Designing a minibinder for a bacterial RNA 2'-phosphotransferase

A tyrosine on a strand, flanked by lysine- and arginine-rich loops and a helix, marks this site on the target, a putative bacterial RNA 2'-phosphotransferase. The binder has 70 residues and faces it with two helices.

Target sequence: MKYAMVKSGRYMVHSVPKKLLKQPAIPPIALYHGTSPELARIILKDGLLPMRRQYVYLSIDIDTAIQVGRRKSNKPVLLQIETDGTMKNGTIFYRGNDIVWLANHISSEFIASHVQE

Starting binder: MTQIEKRANAAAELMESMQEDIREFGEEQRREGPNPKEIRAFLKYIAEKVDVAMALLEEVAEELKRQAAQ

Predicted starting complex, target first:
């Protein structure tokens, strides 16, 4: 019987301390979302509207957001979220970790295309 | 903590979160019956986490290459 082997210290370490936080917090004044040109057009029109029990993932760091966009397209689009207006409009932001933030919904009113390459 | 360490830790945290999300989602689908709409939405959700985690790891690799060139 190998129950202890299946529950090795490697699994215990990974499962216990590694969960993303989902604590409401005050974000930086700007957060970023990198995506494809096609998705950017939809987002700038309709906002970031995840399904129930899902979150929008945002980066504190422009370089990370651009790199995420590059995984989706050769010509990524960087979107900037104006967090003050978004919070005032009722959105809750959550700190996930040192780099990643989460939100439940972001109105297109507070999303702008950021000029990058 | 260095920028390499911050990014590697953030990627690891996303990966562990994905493991937990997949297990929990699978249990819910088994318990309540498969729902194609929920499955499609979950796959998009996981794909976003993968993209963020991979972006962080790619930044680590770029920084390591830059340091090795010095």
């Amino acid at each position: 019987m190998k129950y202890a082997m299946v529950k090795s210290g490697r699994y215990m370490v990974h499962s216990v301390p590694k969960k993303l936080l989902k604590q409401p917090a005050i974000p930086p004044i700007a957060l970023y979302h990198g995506t494809s040109p096609e998705l950017a057009r939809i987002i700038l029109k309709d906002g970031l509207l995840p399904m129930r029990r899902q979150y929008v993932y945002l980066s504190i760091d422009i370089d990370t957001a651009i790199q995420v966009g590059r995984r989706k397209s050769n010509k990524p689009v960087l979107l900037q979220i104006e967090t003050d207006g978004t919070m005032k409009n009722g959105t809750i932001f959550y700190r996930g970790n040192d780099i990643v933030w989460l939100a439940n919904h972001i109105s297109s009113e507070f999303i702008a295309s950021h000029v990058q390459e | 903590m260095t920028q390499i360490e911050k990014r590697a830790n953030a990627a690891a945290e996303l990966m562990e979160s994905m493991q937990e999300d997949i297990r929990e989602f699978g249990e819910e689908q088994r318990r309540e019956g498969p729902n194609p709409k929920e499955i499609r939405a979950f796959l998009k959700y996981i794909a976003e986490k993968v993209d963020v985690a991979m972006a962080l790891l790619e930044e680590v690799a770029e920084e390591l290459k830059r340091q090795a060139a010095q």

Nothing here is measured in a lab: all structures and effects are computed predictions. Each round mutates the working design, the best variant so far, and only improvements are carried forward.

1. Problem: How does A41E alter the way the binder recognises the target? Solution: Predicted recognition is about the same. On helix 2, the binder's Ala41 rests against target Met51, and glutamate does likewise without finding a partner for its charge.

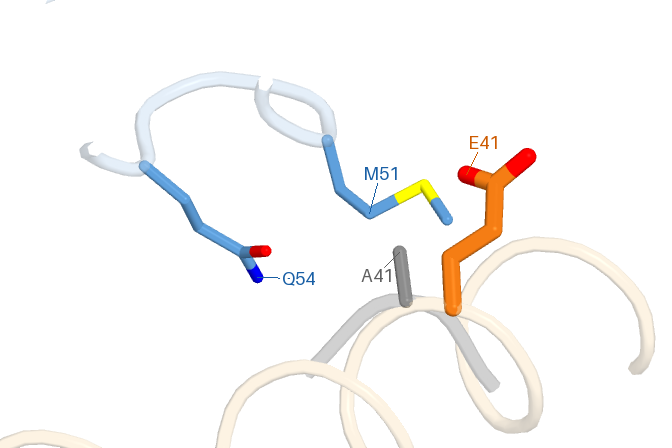
A41E beside target Met51 and Gln54, with the old side chain gray, the new one orange and target residues blue. Only one of the repeated predictions is pictured each time, with dashes for its possible hydrogen bonds; the text follows the consensus of the predictions, so the two can differ.

2. Problem: Is the interaction likely to be reinforced by E20R? Solution: No, it is predicted to be undermined. The binder's Glu20, on helix 1, grazes target Lys19, while arginine grazes target Leu20. The binder shifts, and its Leu14 and Ser17 lose that leucine. Positive charge may be unwelcome beside this lysine-rich loop.

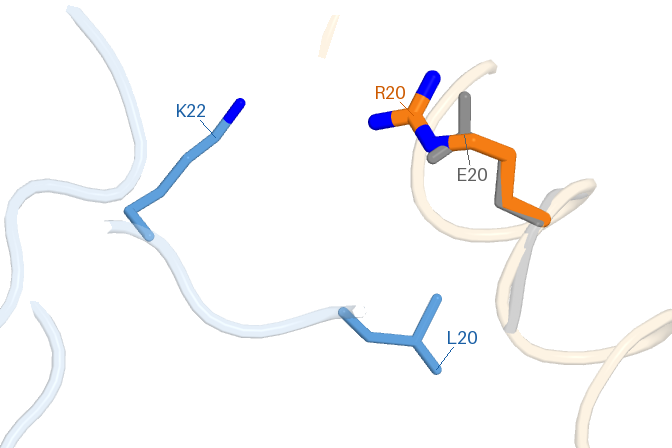
E20R near target Leu20 and Lys22, with the old binder laid onto the new pose.

3. Problem: Does A12Q+E16S improve complementarity at the interface? Solution: Yes, predicted binding improves. On helix 1, Gln12 reaches target Lys18, where alanine has no steady contact, while Ser16 touches that lysine more lightly than glutamate does. Either mutation could be responsible, and both enter the working design.

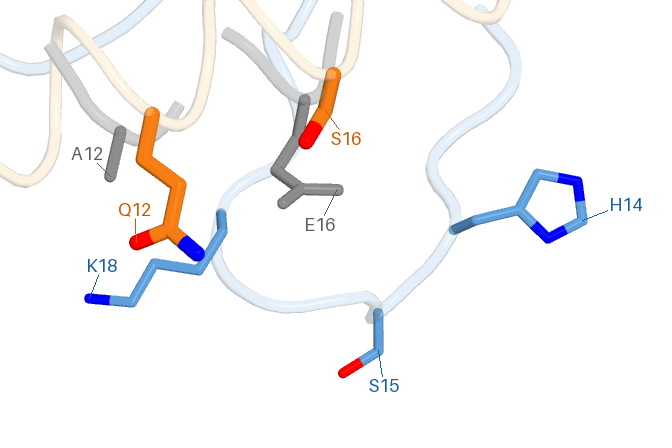
A12Q+E16S with target His14, Ser15 and Lys18.

4. Problem: Would D51M+L56I help or hurt the interaction? Solution: It is predicted to hurt. On helix 2, methionine still lies against target Arg71 and Lys72 but lacks aspartate's salt bridges to them. The binder's Ile56 keeps leucine's contact with target Ile99 but loses target Thr64. Either loss could contribute.

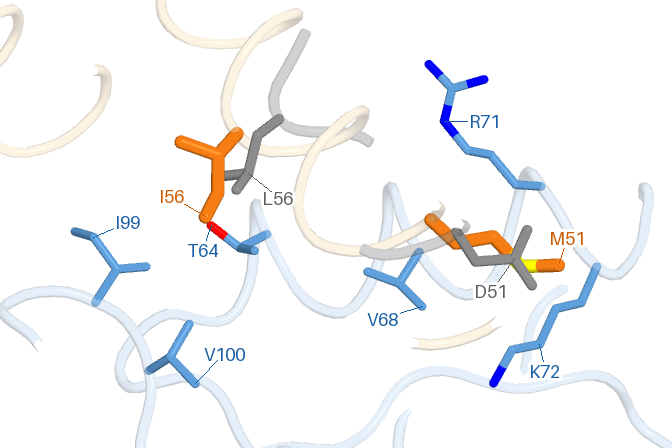
D51M+L56I among target Thr64, Arg71, Lys72 and Ile99.

5. Problem: Suppose E13W is present. Does the design become a poorer binder? Solution: Yes, a poorer one is predicted. The binder's Glu13, on helix 1, lies along target Lys18, Lys19 and Leu20 and hydrogen-bonds to target Asn97. Tryptophan instead meets target Tyr57, Gly96 and Leu102, apparently a poor exchange for an acid beside the lysines.

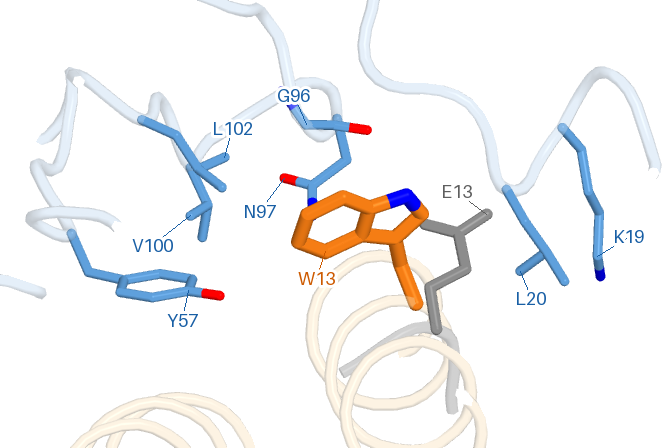
E13W among target Lys19, Leu20, Tyr57, Gly96, Asn97 and Leu102.

6. Problem: Does K6Q+E48L push affinity up or down? Solution: Predicted affinity goes far down. Beforehand, the binder's Lys6, on helix 1, skims target Asp98 and Ile99, and its Glu48, on helix 2, forms a salt bridge with target Lys72. The variant cannot be placed reliably. Losing the bridge is a plausible cause, but neither mutation is tested alone.

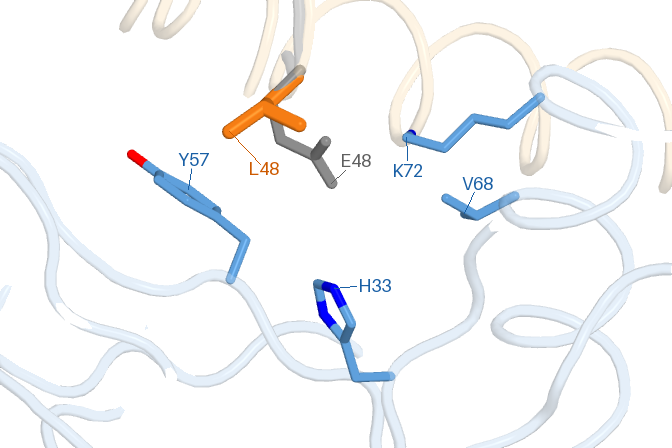
E48L with target His33, Tyr57, Val68 and Lys72.

7. Problem: How does M1H+E13K alter recognition of the target? Solution: Predicted recognition worsens greatly, and no dependable bound arrangement emerges. The binder's terminal Met1 only brushes target Asp98, so suspicion falls on replacing its Glu13 with a positive charge beside target Lys18 and Lys19, though the pairing prevents proof.

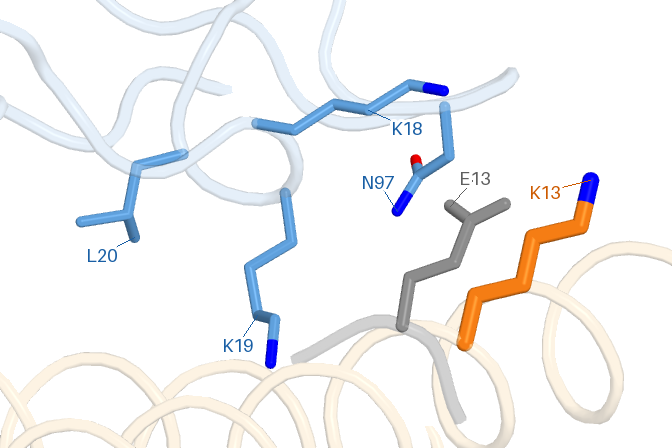
E13K with target Lys18, Lys19, Leu20 and Asn97.

8. Problem: Is E59M likely to reinforce the interaction? Solution: Yes, reinforcement is predicted. On helix 2, Glu59 hydrogen-bonds to target Thr64, whereas methionine spreads across target Asp63, Thr64 and Gln67. Broader packing and less negative charge near an aspartate may outweigh losing those bonds and the salt bridge from binder Arg7 to target Asp61. E59M joins the working design.

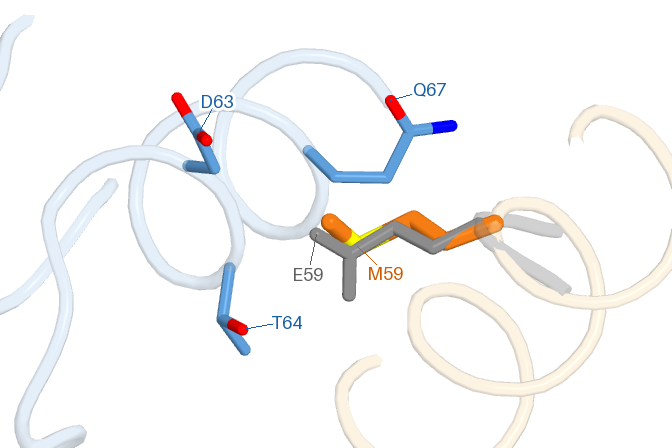
E59M with target Asp63, Thr64 and Gln67.

9. Problem: Does L14Y+E58D make the interface more complementary? Solution: No, modelled binding worsens sharply. On helix 1, Tyr14 keeps leucine's contacts with target Leu20 and Tyr57 and adds Val100, perhaps crowding them. On helix 2, the shorter Asp58 loses glutamate's hydrogen bond to target Gln67 and salt bridge to target Arg71. The two effects cannot be separated.

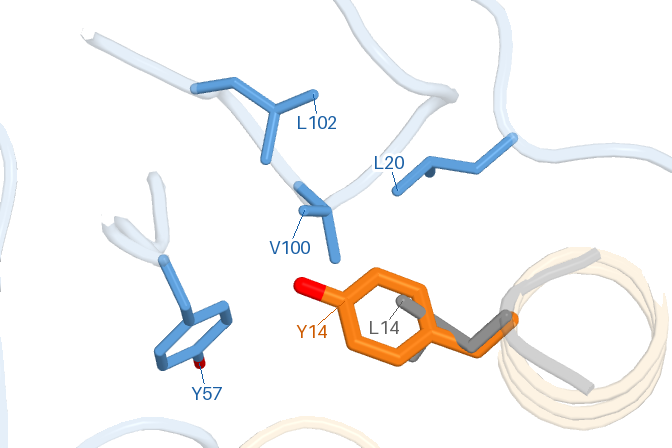
L14Y among target Leu20, Tyr57, Val100 and Leu102.

10. Problem: Would L14I+D51I help or hurt? Solution: Neither, really, by prediction. The binder's Ile14 keeps target Tyr57 but loses Leu20, and its Ile51 touches target Arg71 and Lys72 without salt bridges. Those bridges seem dispensable here, perhaps offset by new packing, such as binder Val52 against target Tyr57.

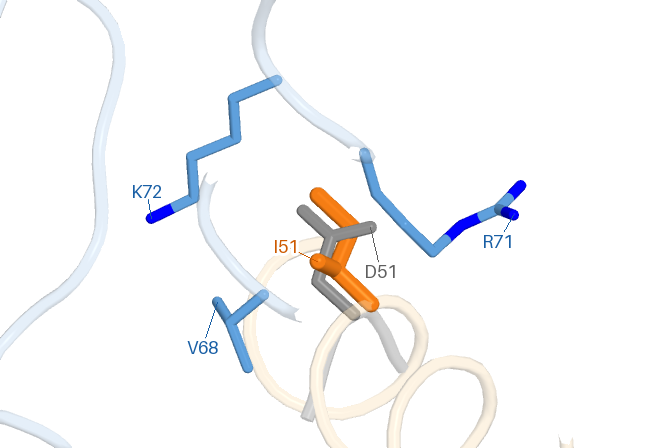
D51I near target Val68, Arg71 and Lys72, with the old binder laid onto the new pose.

11. Problem: Suppose the design carries A41Q. Is it a poorer binder? Solution: No, it is expected to be about as good as before. Like alanine and glutamate, glutamine leans on target Met51, suggesting a tolerant position.

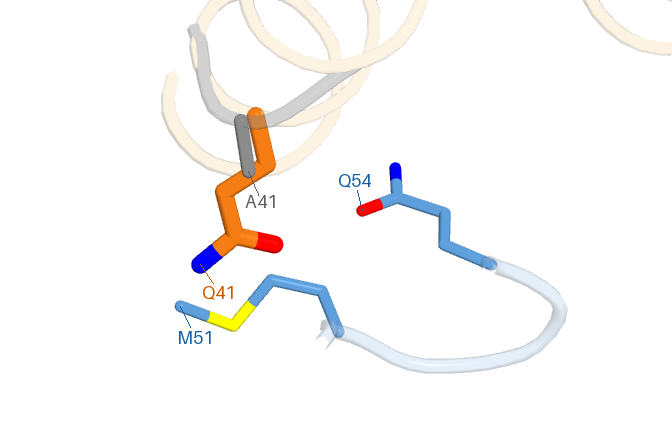
A41Q beside target Met51 and Gln54.

12. Problem: In your opinion, does S17L push affinity up or down? Solution: Down, as computed. On helix 1, Ser17 sits against target Leu20, but its larger replacement finds no steady partner, and binder Asn9 and Glu13 lose target Lys18. A small side chain probably lets this loop settle closer.

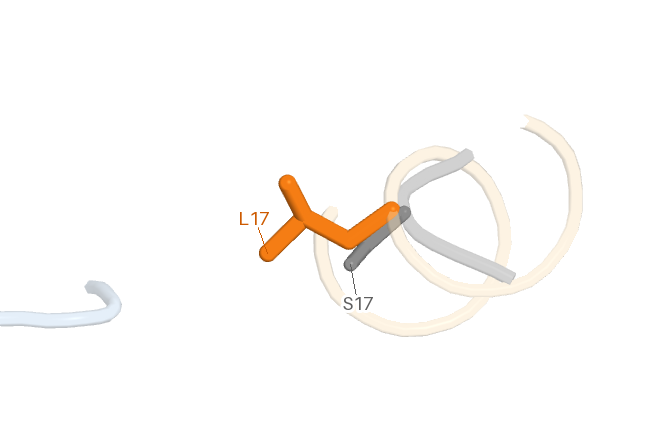
S17L, with the old binder laid onto the new pose and no target residue close enough to draw.

13. Problem: How does E13Y change recognition? Solution: Recognition is predicted to worsen. Tyrosine touches target Gly96 and Asn97, giving up glutamate's hydrogen bond and its contacts with target Lys18, Lys19 and Leu20. As with tryptophan, an aromatic ring seems unable to hold that loop.

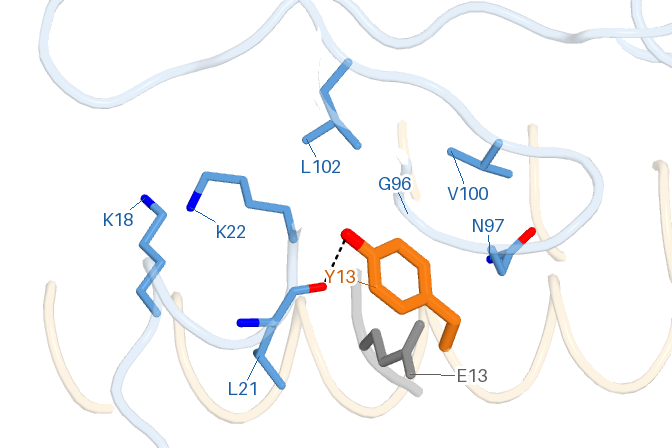
E13Y among target Lys18, Gly96, Asn97 and Val100.

14. Problem: Is the interaction likely to be reinforced by R7L+F42R? Solution: No, it is predicted to be badly undermined. On helix 1, Leu7 retains little of arginine's contact with target Ile99. On helix 2, Phe42 just reaches target Gln54, whereas Arg42 sits near target Arg53. Charge repulsion and lost packing may both contribute.

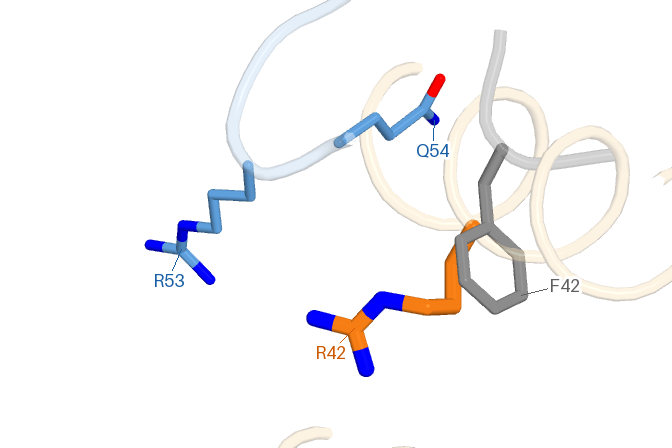
F42R beside target Arg53 and Gln54.

15. Problem: Does A10Y+E13R improve complementarity? Solution: No, predicted binding is far worse, with no trustworthy placement of the binder. Its Ala10, on helix 1, nestles against target Ile99, where tyrosine may not fit. Arginine also reverses the charge facing target Lys18 and Lys19. Either could be the cause.

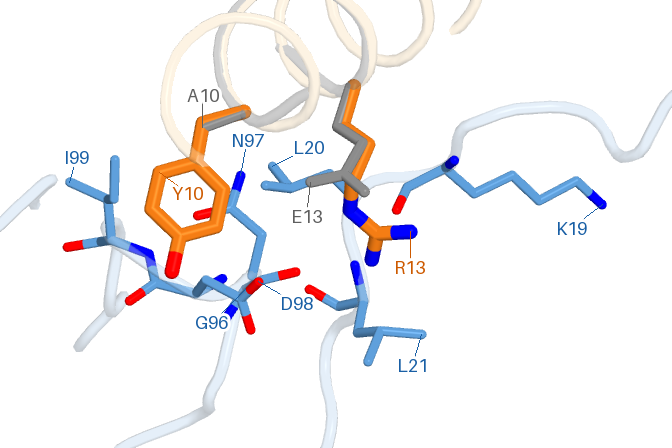
A10Y+E13R laid onto the earlier design's pose, near target Lys19, Leu20, Asn97 and Ile99.

16. Problem: Would K37M help or hurt the interaction? Solution: Neither, the prediction suggests. On helix 2, Lys37 hardly reaches target Met51 and its replacement makes no steady contact, so little seems at stake.

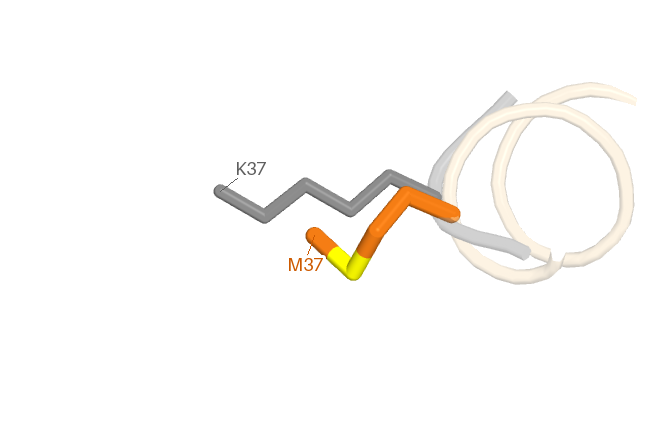
K37M, with no target residue close enough to draw.

17. Problem: With K6Y+A41L present, is this a poorer binder? Solution: Yes, a much poorer one is predicted. The binder's Tyr6 engages target Asp98 and Ile99 more closely than lysine does, while its Leu41 leaves target Met51 and skims Arg52 and Gln54. The binder shifts, and its Asn9 and Glu13 lose target Lys18. The shift may explain the drop, though either mutation could drive it.

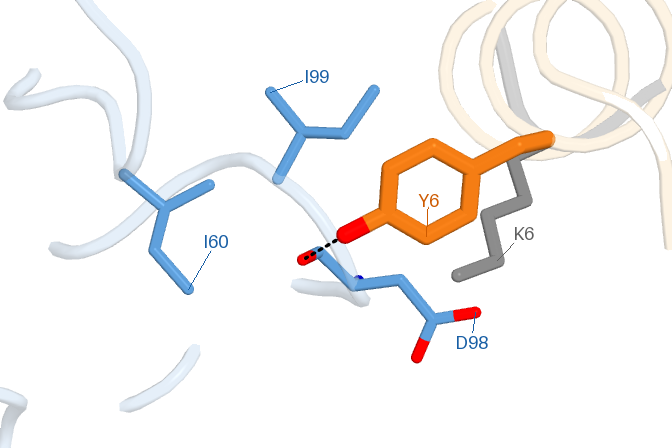
K6Y near target Ile60, Asp98 and Ile99, with the old binder laid onto the new pose.

18. Problem: Which way does K49G push affinity? Solution: Up, by prediction. On helix 2, Lys49 presses against and hydrogen-bonds to target Tyr57, which glycine scarcely touches. Elsewhere, binder Ala10 and Ser17 gain hydrogen bonds to target Asn97 and Leu20, respectively. Removing a long, positive side chain may let the binder seat better, despite glycine's usual cost in a helix. K49G joins the working design.

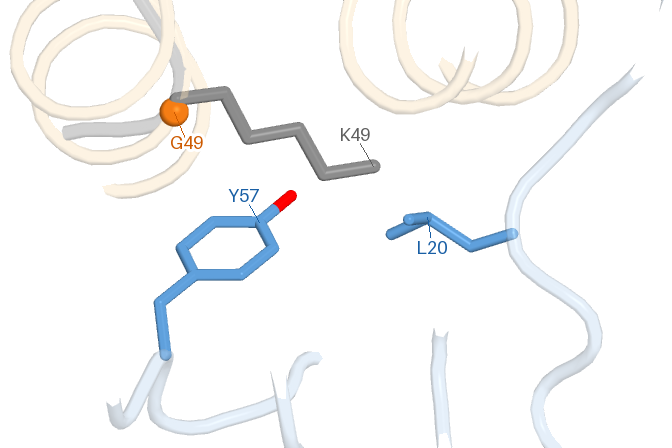
K49G with target Leu20 and Tyr57.

19. Problem: How does D51P alter the way the binder recognises the target? Solution: Predicted recognition worsens greatly. Proline still touches target Arg71 but loses aspartate's salt bridges, and binder Tyr45 loses its hydrogen bond to target Tyr57. Since the isoleucine variant in round 10 manages without those bridges, distortion of helix 2 is the likelier cause.

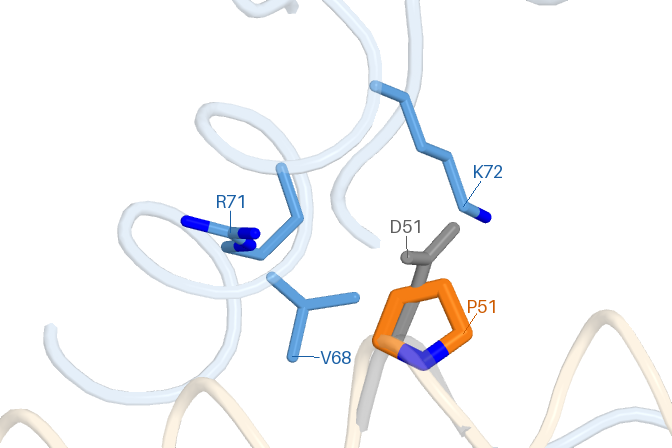
D51P with target Val68, Arg71 and Lys72.

The best design overall carries A12Q+E16S+K49G+E59M. It is predicted to bind far better than the start, through a confidently modelled interface.

Final binder: MTQIEKRANAAQELMSSMQEDIREFGEEQRREGPNPKEIRAFLKYIAEGVDVAMALLEMVAEELKRQAAQ

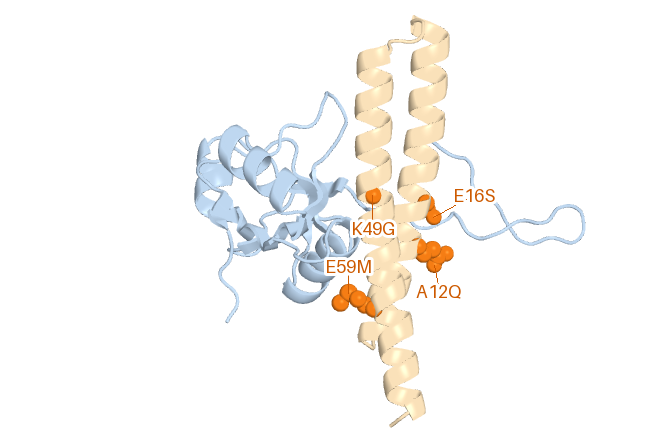
The whole final complex, with the target pale blue, the binder pale orange and side chains that differ from the start as orange spheres.

What does this target want? The predictions favor acids facing its basic residues. The clearest case is binder Glu13, beside target Lys18, Lys19 and Asn97. In the final model, binder Glu20, Glu48 and Glu58 also pair with target Lys19, Lys72 and Arg71, respectively. The binder's packing comes from Arg7, Ala10 and Leu56 around target Ile99, from aliphatic Leu14 and aromatic Tyr45 against target Tyr57, and from Val52, Ala55 and a flexible, nonpolar Met59 along the target's helix.

The predictions also favor small side chains at binder positions 17 and 49, and allow some freedom at 37, 41 and 51. They argue against aromatic rings at 13, arginine at 20 and proline at 51. On the weaker evidence of paired mutations, they also discourage positive charge at 13 or 42 and tyrosine at 6, 10 or 14.